We began with a 66-residue helical minibinder set against a YecA family protein from Gammaproteobacteria. All structures and binding outcomes here were predicted by a model, and none was measured.

The target sequence: MARQPIKWDHSGPDITNQDLRMSEKSVNHNELEILLSRCGSRRNPGEVHGLLCSCLAVAGIDGAGEWLVQVLEATDPNSAARAECELMLDDLYATTWRQLVERQSEFQLLLPDDMDSTAARAEAMGRWCEGFLNGLISHKKSEELKDRLVAEPLADIISDIVEIARATTDEDAEAEEEENAYTELVEYLRVAAQLAYEELAEFRSLTENQLFEKPEHLH

The starting binder: ASLFRLLREFLGDELFREFMEFFFREFREEYREIFGDNGKITIISLFRAFLEIFDDFVRSRADDDD

The two are predicted to dock like this:
């Protein structure tokens, strides 16, 4: 292995922005699917990435740690296949976190490429939506977080993602129209995930709040 | 080029945020009107709902333009 797995703890990654960029590797949906299968996971890469996005939104690095545990649940911790999968999951985490943190970055969903059918890509998009929704509910939540999830704009975002998760293709539909529809729904999800990340920022800044007192208390 | 990307480039960040808040709210209303109790949802039907919301937003900005 050319690179060691990222060390995780509750205080955040022990790496700099330069280290993040040096560790970044574009993660491919089909490659991750193969590695997940080899290590005995039944999870879809879209589901895995959707879960990561919402875990990061809700709890930052603590959420990403729990994400990794969930994805690798029931796999053999001593297998070489799991070690390989962990390296790709580390790359996915680093890429996704940089994209969400850097407002000018183009955040992208992990989905099959254009060589796959529109039906297969739409199914993966639905799996991404399911993963995203699961991450919003998989953590113990304060009353304040629960209240935020049922308020606007998050309540509308969640409702819309539920409907996109259910959506299917139609064998009788015109292929170009379906491709356009898929493209716009993916762009919608990209924007919605970024906005959800921004809306939940206060729930991820606990260490900063403890060190400096909240500014509204210092009037 | 996606309609969302083009609109963000045209509006800039602040107006695009306003548009997206309008969009999220209106999507639920359009989806309810189009689907009713019908259980079948296709990606094309959702895209058509997106187009209706985009048109409504453009009309609402034109009405407010004085």
């Amino acid at each position: 292995m050319a690179r060691q797995p990222i060390k995780w703890d509750h205080s955040g990654p022990d790496i700099t922005n330069q280290d993040l960029r040096m560790s970044e590797k574009s993660v491919n949906h089909n490659e991750l699917e193969i590695l997940l299968s080899r290590c005995g996971s039944r999870r879809n890469p879209g589901e895995v990435h959707g879960l990561l996005c919402s875990c990061l939104a809700v709890a930052g690095i603590d959420g990403a740690g729990e994400w990794l545990v969930q994805v690798l649940e029931a796999t053999d911790p001593n297998s070489a296949a799991r070690a390989e999968c962990e390296l790709m999951l580390d790359d996915l985490y680093a890429t996704t976190w940089r994209q969400l943190v850097e407002r000018q970055s183009e955040f992208q969903l992990l989905l099959p490429d254009d060589m796959d059918s529109t039906a297969a890509r739409a199914e993966a998009m639905g799996r991404w939506c399911e993963g995203f929704l699961n991450g919003l509910i998989s953590h113990k939540k304060s009353e304040e977080l629960k209240d935020r999830l049922v308020a606007e704009p998050l309540a509308d975002i969640i409702s819309d993602i539920v409907e996109i998760a259910r959506a299917t293709t139609d064998e009788d539909a015109e292929a170009e129209e379906e491709e356009n529809a898929y493209t716009e729904l993916v762009e919608y999800l990209r924007v919605a995930a970024q906005l959800a990340y921004e809306e939940l920022a206060e729930f991820r800044s606990l260490t900063e709040n403890q060190l400096f007192e909240k500014p509204e208390h210092l009037h | 080029a996606s309609l969302f990307r083009l609109l963000r480039e045209f509006l800039g960040d602040e107006l695009f945020r306003e548009f997206m808040e309008f969009f999220f709210r209106e999507f639920r209303e359009e989806y309810r009107e189009i689907f009713g109790d019908n259980g079948k949802i296709t990606i094309i039907s959702l895209f058509r709902a997106f187009l209706e919301i985009f048109d409504d937003f453009v009309r609402s900005r034109a009405d407010d333009d004085d």

The binder's three helices lay against a largely helical surface of the target, where hydrophobic residues such as Ile157, Ile164, Leu185, Tyr188, Val191 and Leu195 sat among many acidic ones. A binder loop ran alongside the target's loop at Ala167 and Thr168. Throughout, residues numbered above 100 belong to the target and the rest to the binder. Each mutant was built on the running best and compared with it.

The first mutant was p.Phe24Lys/p.Thr42Glu. Phe24, in the binder's second helix, lay against the target's Asp156, Ile157, Tyr188, Ala192 and Leu195, while Thr42 only grazed the target's loop. Computed binding went down sharply. The model could not place the mutant reliably. Burying a charge in a mostly hydrophobic pocket was a plausible cause, although Glu42 also added negative charge near an acidic surface.

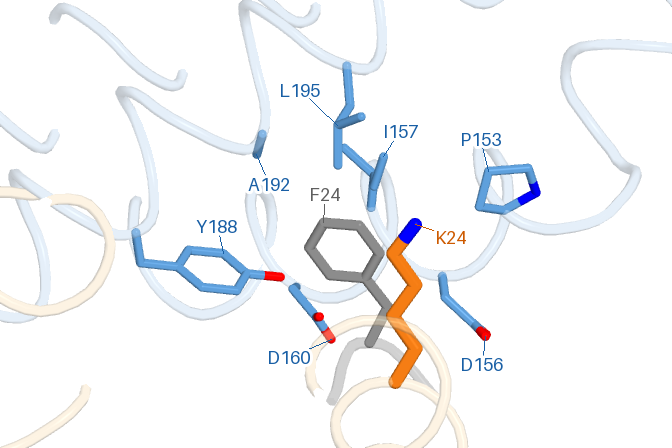
The p.Phe24Lys edit, laid onto the earlier pose near Ile157, Tyr188 and Leu195, with the old side chain gray, the new one orange and target residues blue. Each close-up shows one of several predicted models, with close polar atoms joined by dashes; the description keeps to bonds found in a majority of the models.

Next came p.Ile41Met/p.Ile43Val. Both isoleucines made backbone hydrogen bonds to the target's Thr168. Ile41 also touched Arg166 and Ala167, and Ile43 nestled among Ala167, Thr169, Glu178, Ala181, Tyr182 and Leu185. Predicted affinity was far lower, and no dependable pose emerged. Valine may have underfilled that niche, or methionine may have unsettled the loop pairing.

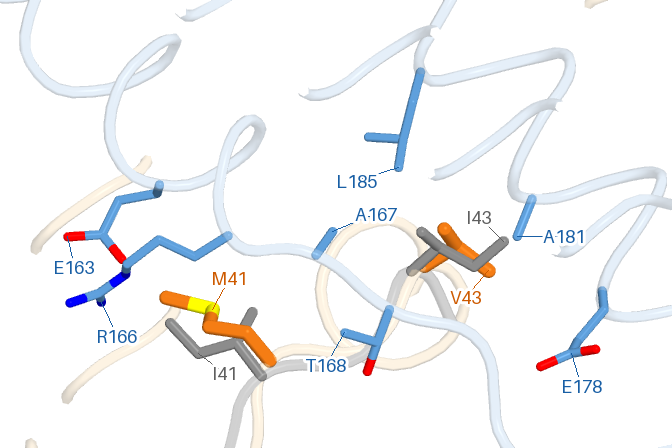
The p.Ile41Met/p.Ile43Val edits near target Arg166, Ala167, Thr168, Ala181 and Leu185.

In p.Phe4Leu/p.Ile44Lys, the first helix gave up a ring that rested on the target's Glu187 and Tyr188, and the third an isoleucine that rested on Glu177 and Glu178. The pair was predicted to weaken binding. Lysine might have seemed a natural partner for those glutamates, but with the pose uncertain, contacts offered no explanation.

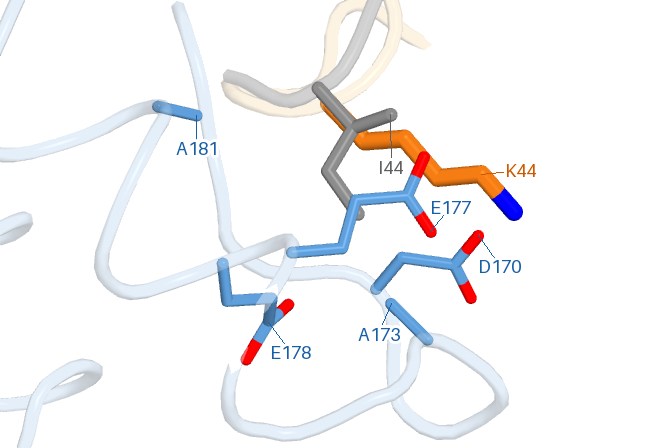
The p.Ile44Lys edit beside target Glu177, Glu178 and Ala181.

The single edit p.Val58Tyr changed a third-helix residue that had no persistent contact with the target. The modelled interaction got stronger, and this mutant became the running best. Tyrosine made no lasting contact either, so any benefit was presumably indirect, perhaps through the binder's own fold.

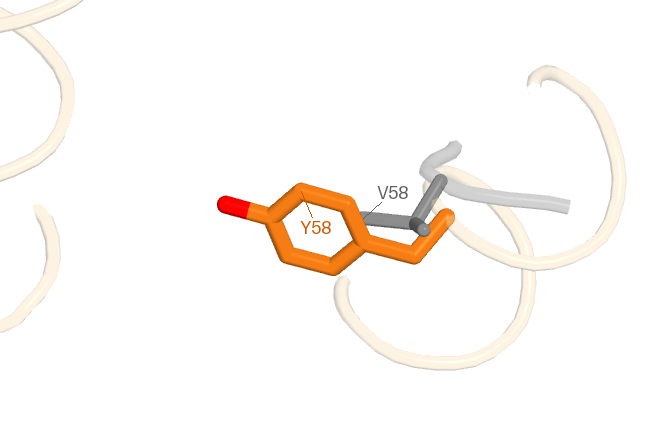
The p.Val58Tyr edit, with no target residue close enough to be drawn.

Then came p.Leu3Lys/p.Arg28Lys. Leu3 leaned on the target's Glu184 and hydrogen-bonded to it through the backbone. Arg28, in the second helix, touched Ser159 and formed a salt bridge with Asp156. Computed binding went up, and both edits were carried forward. The lysines kept the backbone bond and the salt bridge but shed the packing, and the binder's Ile41 and Ile43 lost touch with Arg166 and Ala122, respectively. The contacts did not explain the gain, though extra positive charge may have suited this acidic target.

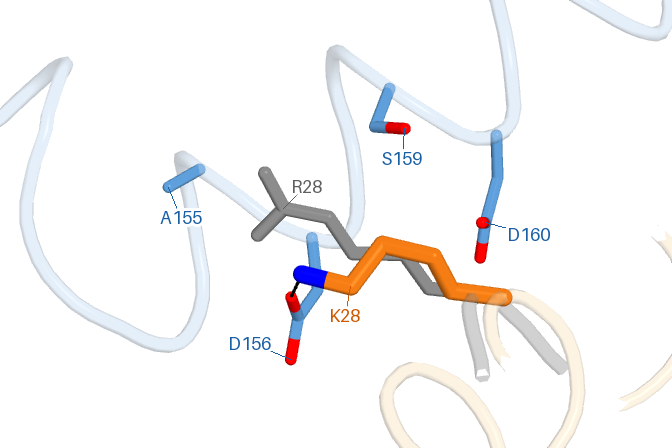
The p.Arg28Lys edit near target Asp156, Ser159 and Asp160.

With p.Leu46Met, the change fell on a third-helix leucine seated against the target's Ile164 and Leu185. Predicted affinity was about the same, so the running best stood. Methionine kept those partners and also reached Glu163 and Ala167, while the binder's Tyr31 lost its hold on Asp160. The site apparently accepted another flexible hydrophobic side chain without rewarding its reach.

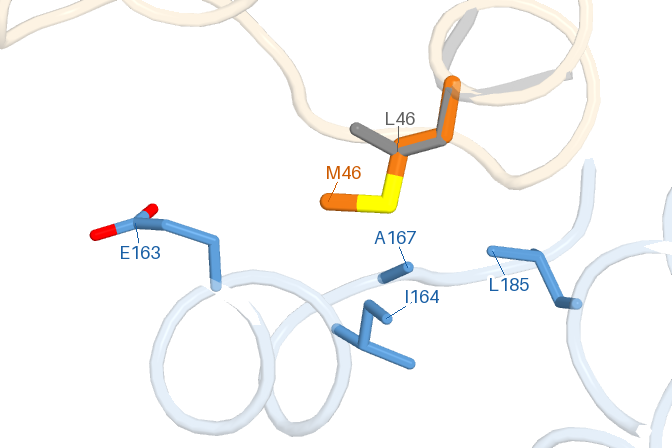
The p.Leu46Met edit among target Glu163, Ile164, Ala167 and Leu185.

The edit p.Tyr31His replaced a second-helix tyrosine that hydrogen-bonded to the target's Ser159 and Asp160 and lay against Asp160 and Glu163. Computed binding hardly moved, and Tyr31 was retained. Histidine made no stable contact, and the binder's Lys28 lost its salt bridge as well. These polar contacts at the rim seemed dispensable, at least in this design.

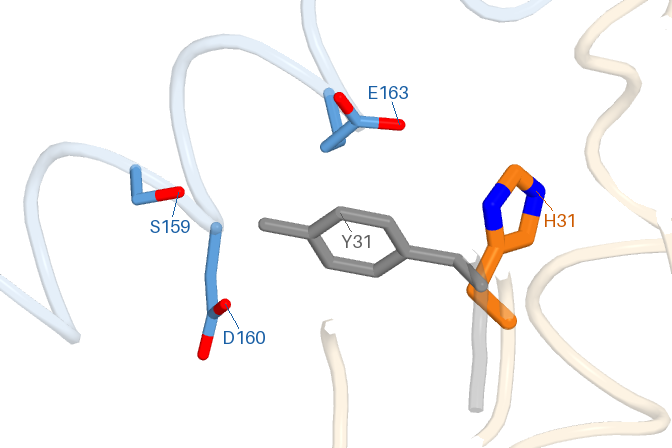
The p.Tyr31His edit near target Ser159, Asp160 and Glu163.

Two third-helix rings changed in p.Phe47Tyr/p.Phe50Val. Phe47 covered the target's Asn180, Ala181 and Glu184, and Phe50 met Glu184, Leu185 and Tyr188. Together the edits were predicted to strengthen binding, and both joined the running best. Tyr47 held the old contacts and extended to Glu177, whereas Val50 had no regular partner. A more polar ring may have suited the acidic surroundings, or a smaller side chain may have let the helix settle. Neither edit was tested alone.

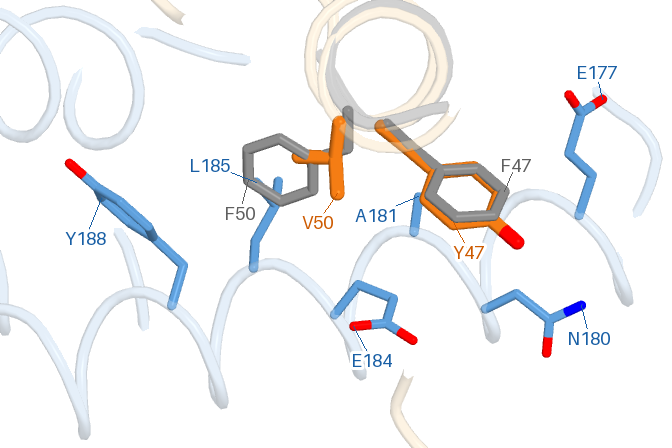
The p.Phe47Tyr/p.Phe50Val edits facing target Glu177, Ala181, Glu184, Leu185 and Tyr188.

The mutant p.Phe24Leu/p.Leu46Asn involved both hydrophobic patches. Phe24 now sat among the target's Pro153, Ile157, Tyr188, Ala192 and Leu195, and Leu46 against Glu163, Ile164 and Leu185. The modelled interaction got much weaker, leaving no trustworthy pose. Leucine offers less surface than a phenyl ring and asparagine is polar, so either could have spoiled the packing.

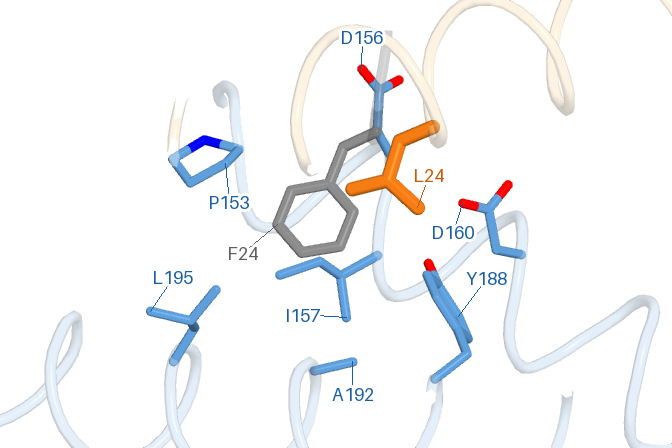
The p.Phe24Leu edit, laid onto the earlier pose near target Pro153, Ile157, Tyr188 and Leu195.

The same two residues, with the same starting contacts, were changed in p.Phe24Arg/p.Leu46Gln. Predicted affinity was lower. Arg24 lay along the target's Asp156, Ile157 and Tyr188 but missed Pro153, Ala192 and Leu195. Gln46 still touched Ile164 and Leu185 and hydrogen-bonded to the backbone of Glu163. The binder's Arg17 also lost Leu195 and its salt bridges to Glu198 and Glu199. Long polar side chains probably imitated the original hydrophobic packing only in part.

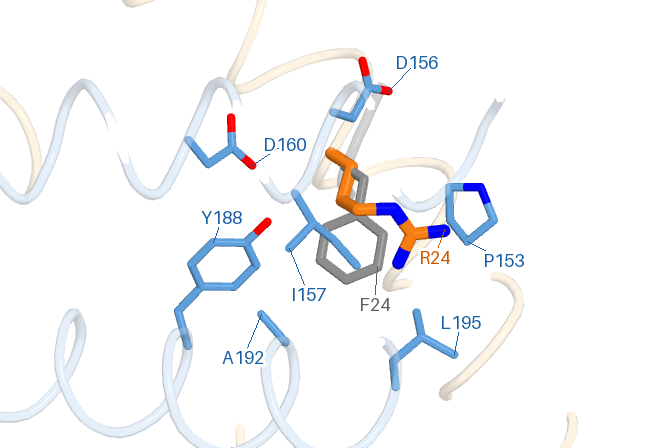
The p.Phe24Arg edit near target Asp156, Ile157, Tyr188 and Leu195.

In p.Ile44Thr/p.Arg48Glu, Ile44 had been resting on the target's Glu177 and Glu178, and Arg48, one helical turn away, had a salt bridge to Glu177. Computed binding was essentially unchanged, and the edits were not kept. Threonine, branched like isoleucine, preserved the packing, while Glu48 made no lasting contact. That salt bridge was probably worth little, as is common for exposed ones.

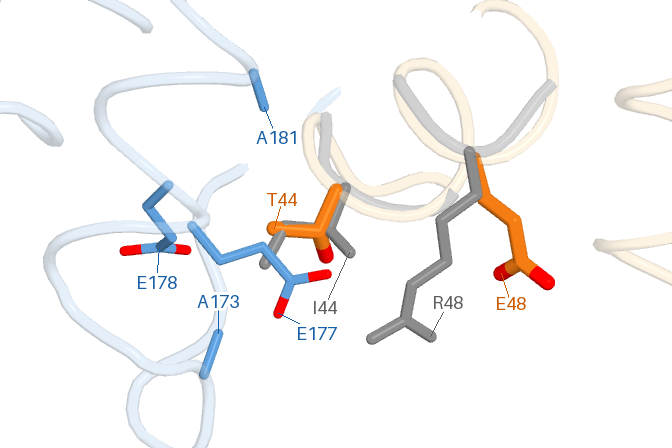
The p.Ile44Thr/p.Arg48Glu edits beside target Glu177, Glu178 and Ala181.

Next was p.Phe16Arg/p.Arg48Leu, replacing a second-helix ring that leaned on the target's Val191 and, again, the arginine paired with Glu177. This was predicted to weaken binding greatly, and the binder had no well-defined placement. Since the salt bridge had just proved expendable, suspicion fell on Arg16, a charge that could disturb both the Val191 contact and the binder's core. Leu48 could not be cleared, however.

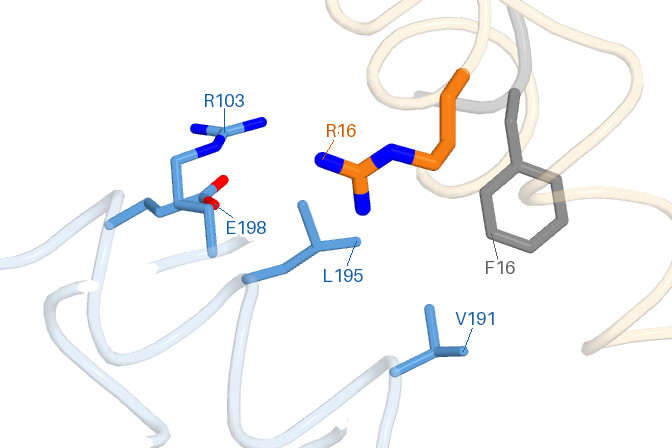
The p.Phe16Arg edit near target Arg103, Val191, Leu195 and Glu198.

The mutant p.Phe4Leu/p.Ile41Val shortened two side chains. Phe4 touched the target's Glu187 and Tyr188, and Ile41 touched Ala167 while pairing backbones with Thr168. Predicted affinity was higher, making this the running best. Leu4 kept Tyr188 and added a backbone hydrogen bond to Glu184, and Val41 kept the loop contacts and added Arg166. The binder's Ser2 and Val50 also packed against Glu184, and Ile43 regained Ala122, though Phe24 lost Ala192. Less bulk may have allowed closer seating. Leu4 was evidently acceptable here, which cast suspicion back on Lys44 in the earlier pairing.

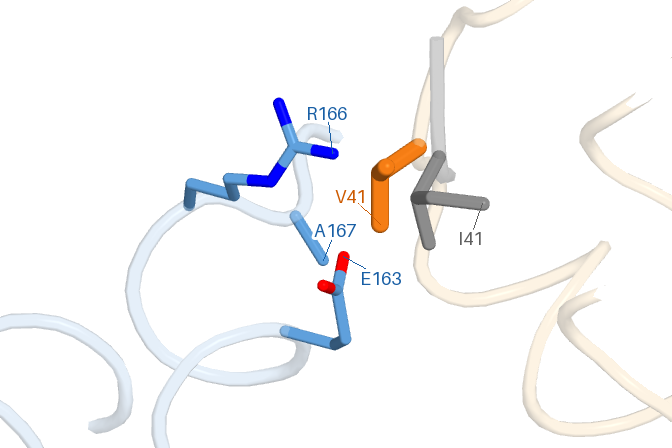
The p.Ile41Val edit near target Glu163, Arg166 and Ala167.

In p.Tyr31Phe/p.Asn38Gly, Tyr31 had been hydrogen-bonding to the target's Asp160 and lying against Asp160 and Glu163, while Asn38, at the end of the second helix, had no regular target contact. Computed binding went down steeply. Phe31 touched only Glu163, and the binder's Phe24 traded Pro153 for Ala192. The missing hydroxyl was one candidate cause, and added flexibility from glycine was another.

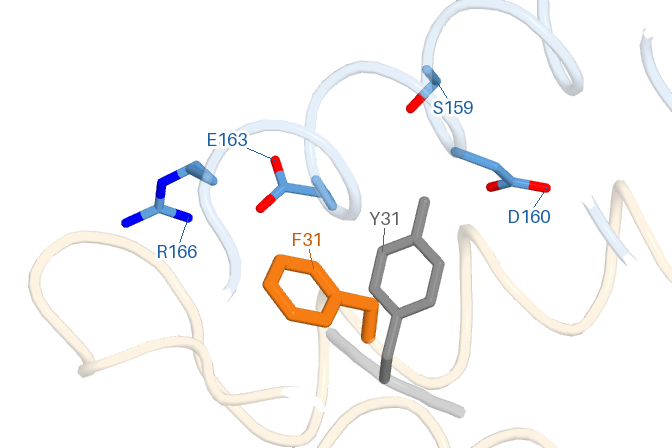
The p.Tyr31Phe edit near target Ser159, Asp160, Glu163 and Arg166.

The same tyrosine changed in p.Tyr31Phe/p.Ile44Val, along with the isoleucine resting on the target's Glu177 and Glu178. The modelled interaction again got much weaker. Val44 kept both neighbours, and Phe31 once more lost Asp160, which pointed toward the shared edit. Yet histidine had lost that hydrogen bond at no apparent cost. The likelier trouble was a wholly nonpolar ring beside acidic residues, though Phe31 was never tested alone.

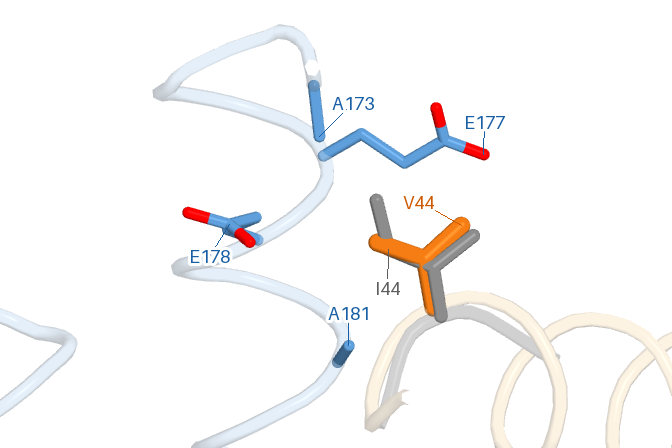
The p.Ile44Val edit beside target Ala173, Glu177, Glu178 and Ala181.

With p.Asp13Glu/p.Val50Leu, both side chains grew. Asp13, in the second helix, only brushed the target's Arg103, and Val50 rested on Glu184. Predicted affinity was lower. Glu13 found no consistent partner, Leu50 exchanged Glu184 for Tyr188, and the binder's Met20 lost its own contact with Tyr188. Crowding was a possible reason, consistent with the earlier gain when position 50 shrank, but Glu13 may have contributed.

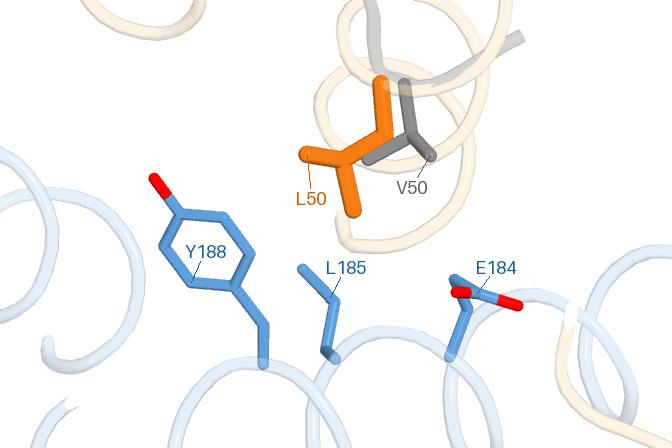
The p.Val50Leu edit near target Glu184, Leu185 and Tyr188.

The best design overall was therefore p.Leu3Lys/p.Phe4Leu/p.Arg28Lys/p.Ile41Val/p.Phe47Tyr/p.Phe50Val/p.Val58Tyr. Its predicted affinity was far higher than that of the starting design, and its interface was modelled with confidence.

Its sequence: ASKLRLLREFLGDELFREFMEFFFREFKEEYREIFGDNGKVTIISLYRAVLEIFDDFYRSRADDDD

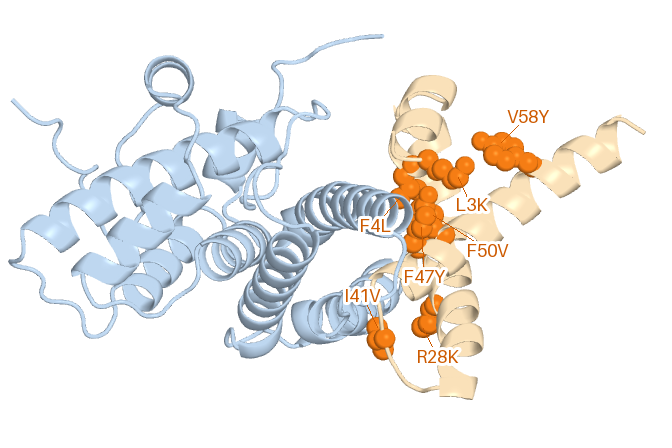
The whole final complex, with the target pale blue, the binder pale orange and the side chains that differ from the start as orange spheres.

So what did this target want? The predictions favored a hydrophobic centre on the binder: Phe24 against the target's Ile157, Tyr188 and Leu195, Phe16 and Met20 over Val191, Ile43 in the niche by Ala181 and Leu185, and leucine or methionine at position 46 against Ile164. They favored backbone bonds from Val41 and Ile43 to the target's Thr168, and from the start of the first helix to Glu184. At the acidic rim, the preferred binder had lysines at 3 and 28 and polar rings at 31 and 47, with modest side chains at 4, 41 and 50 and a tyrosine away from the interface at 58.

The changes to avoid, by these predictions, were charge at 16 or 24, less bulk at 24 or 43, polar residues at 46, phenylalanine at 31, and perhaps lysine at 44 or more bulk at 50. Those warnings all came from paired edits, so they applied most firmly to the combinations actually tried.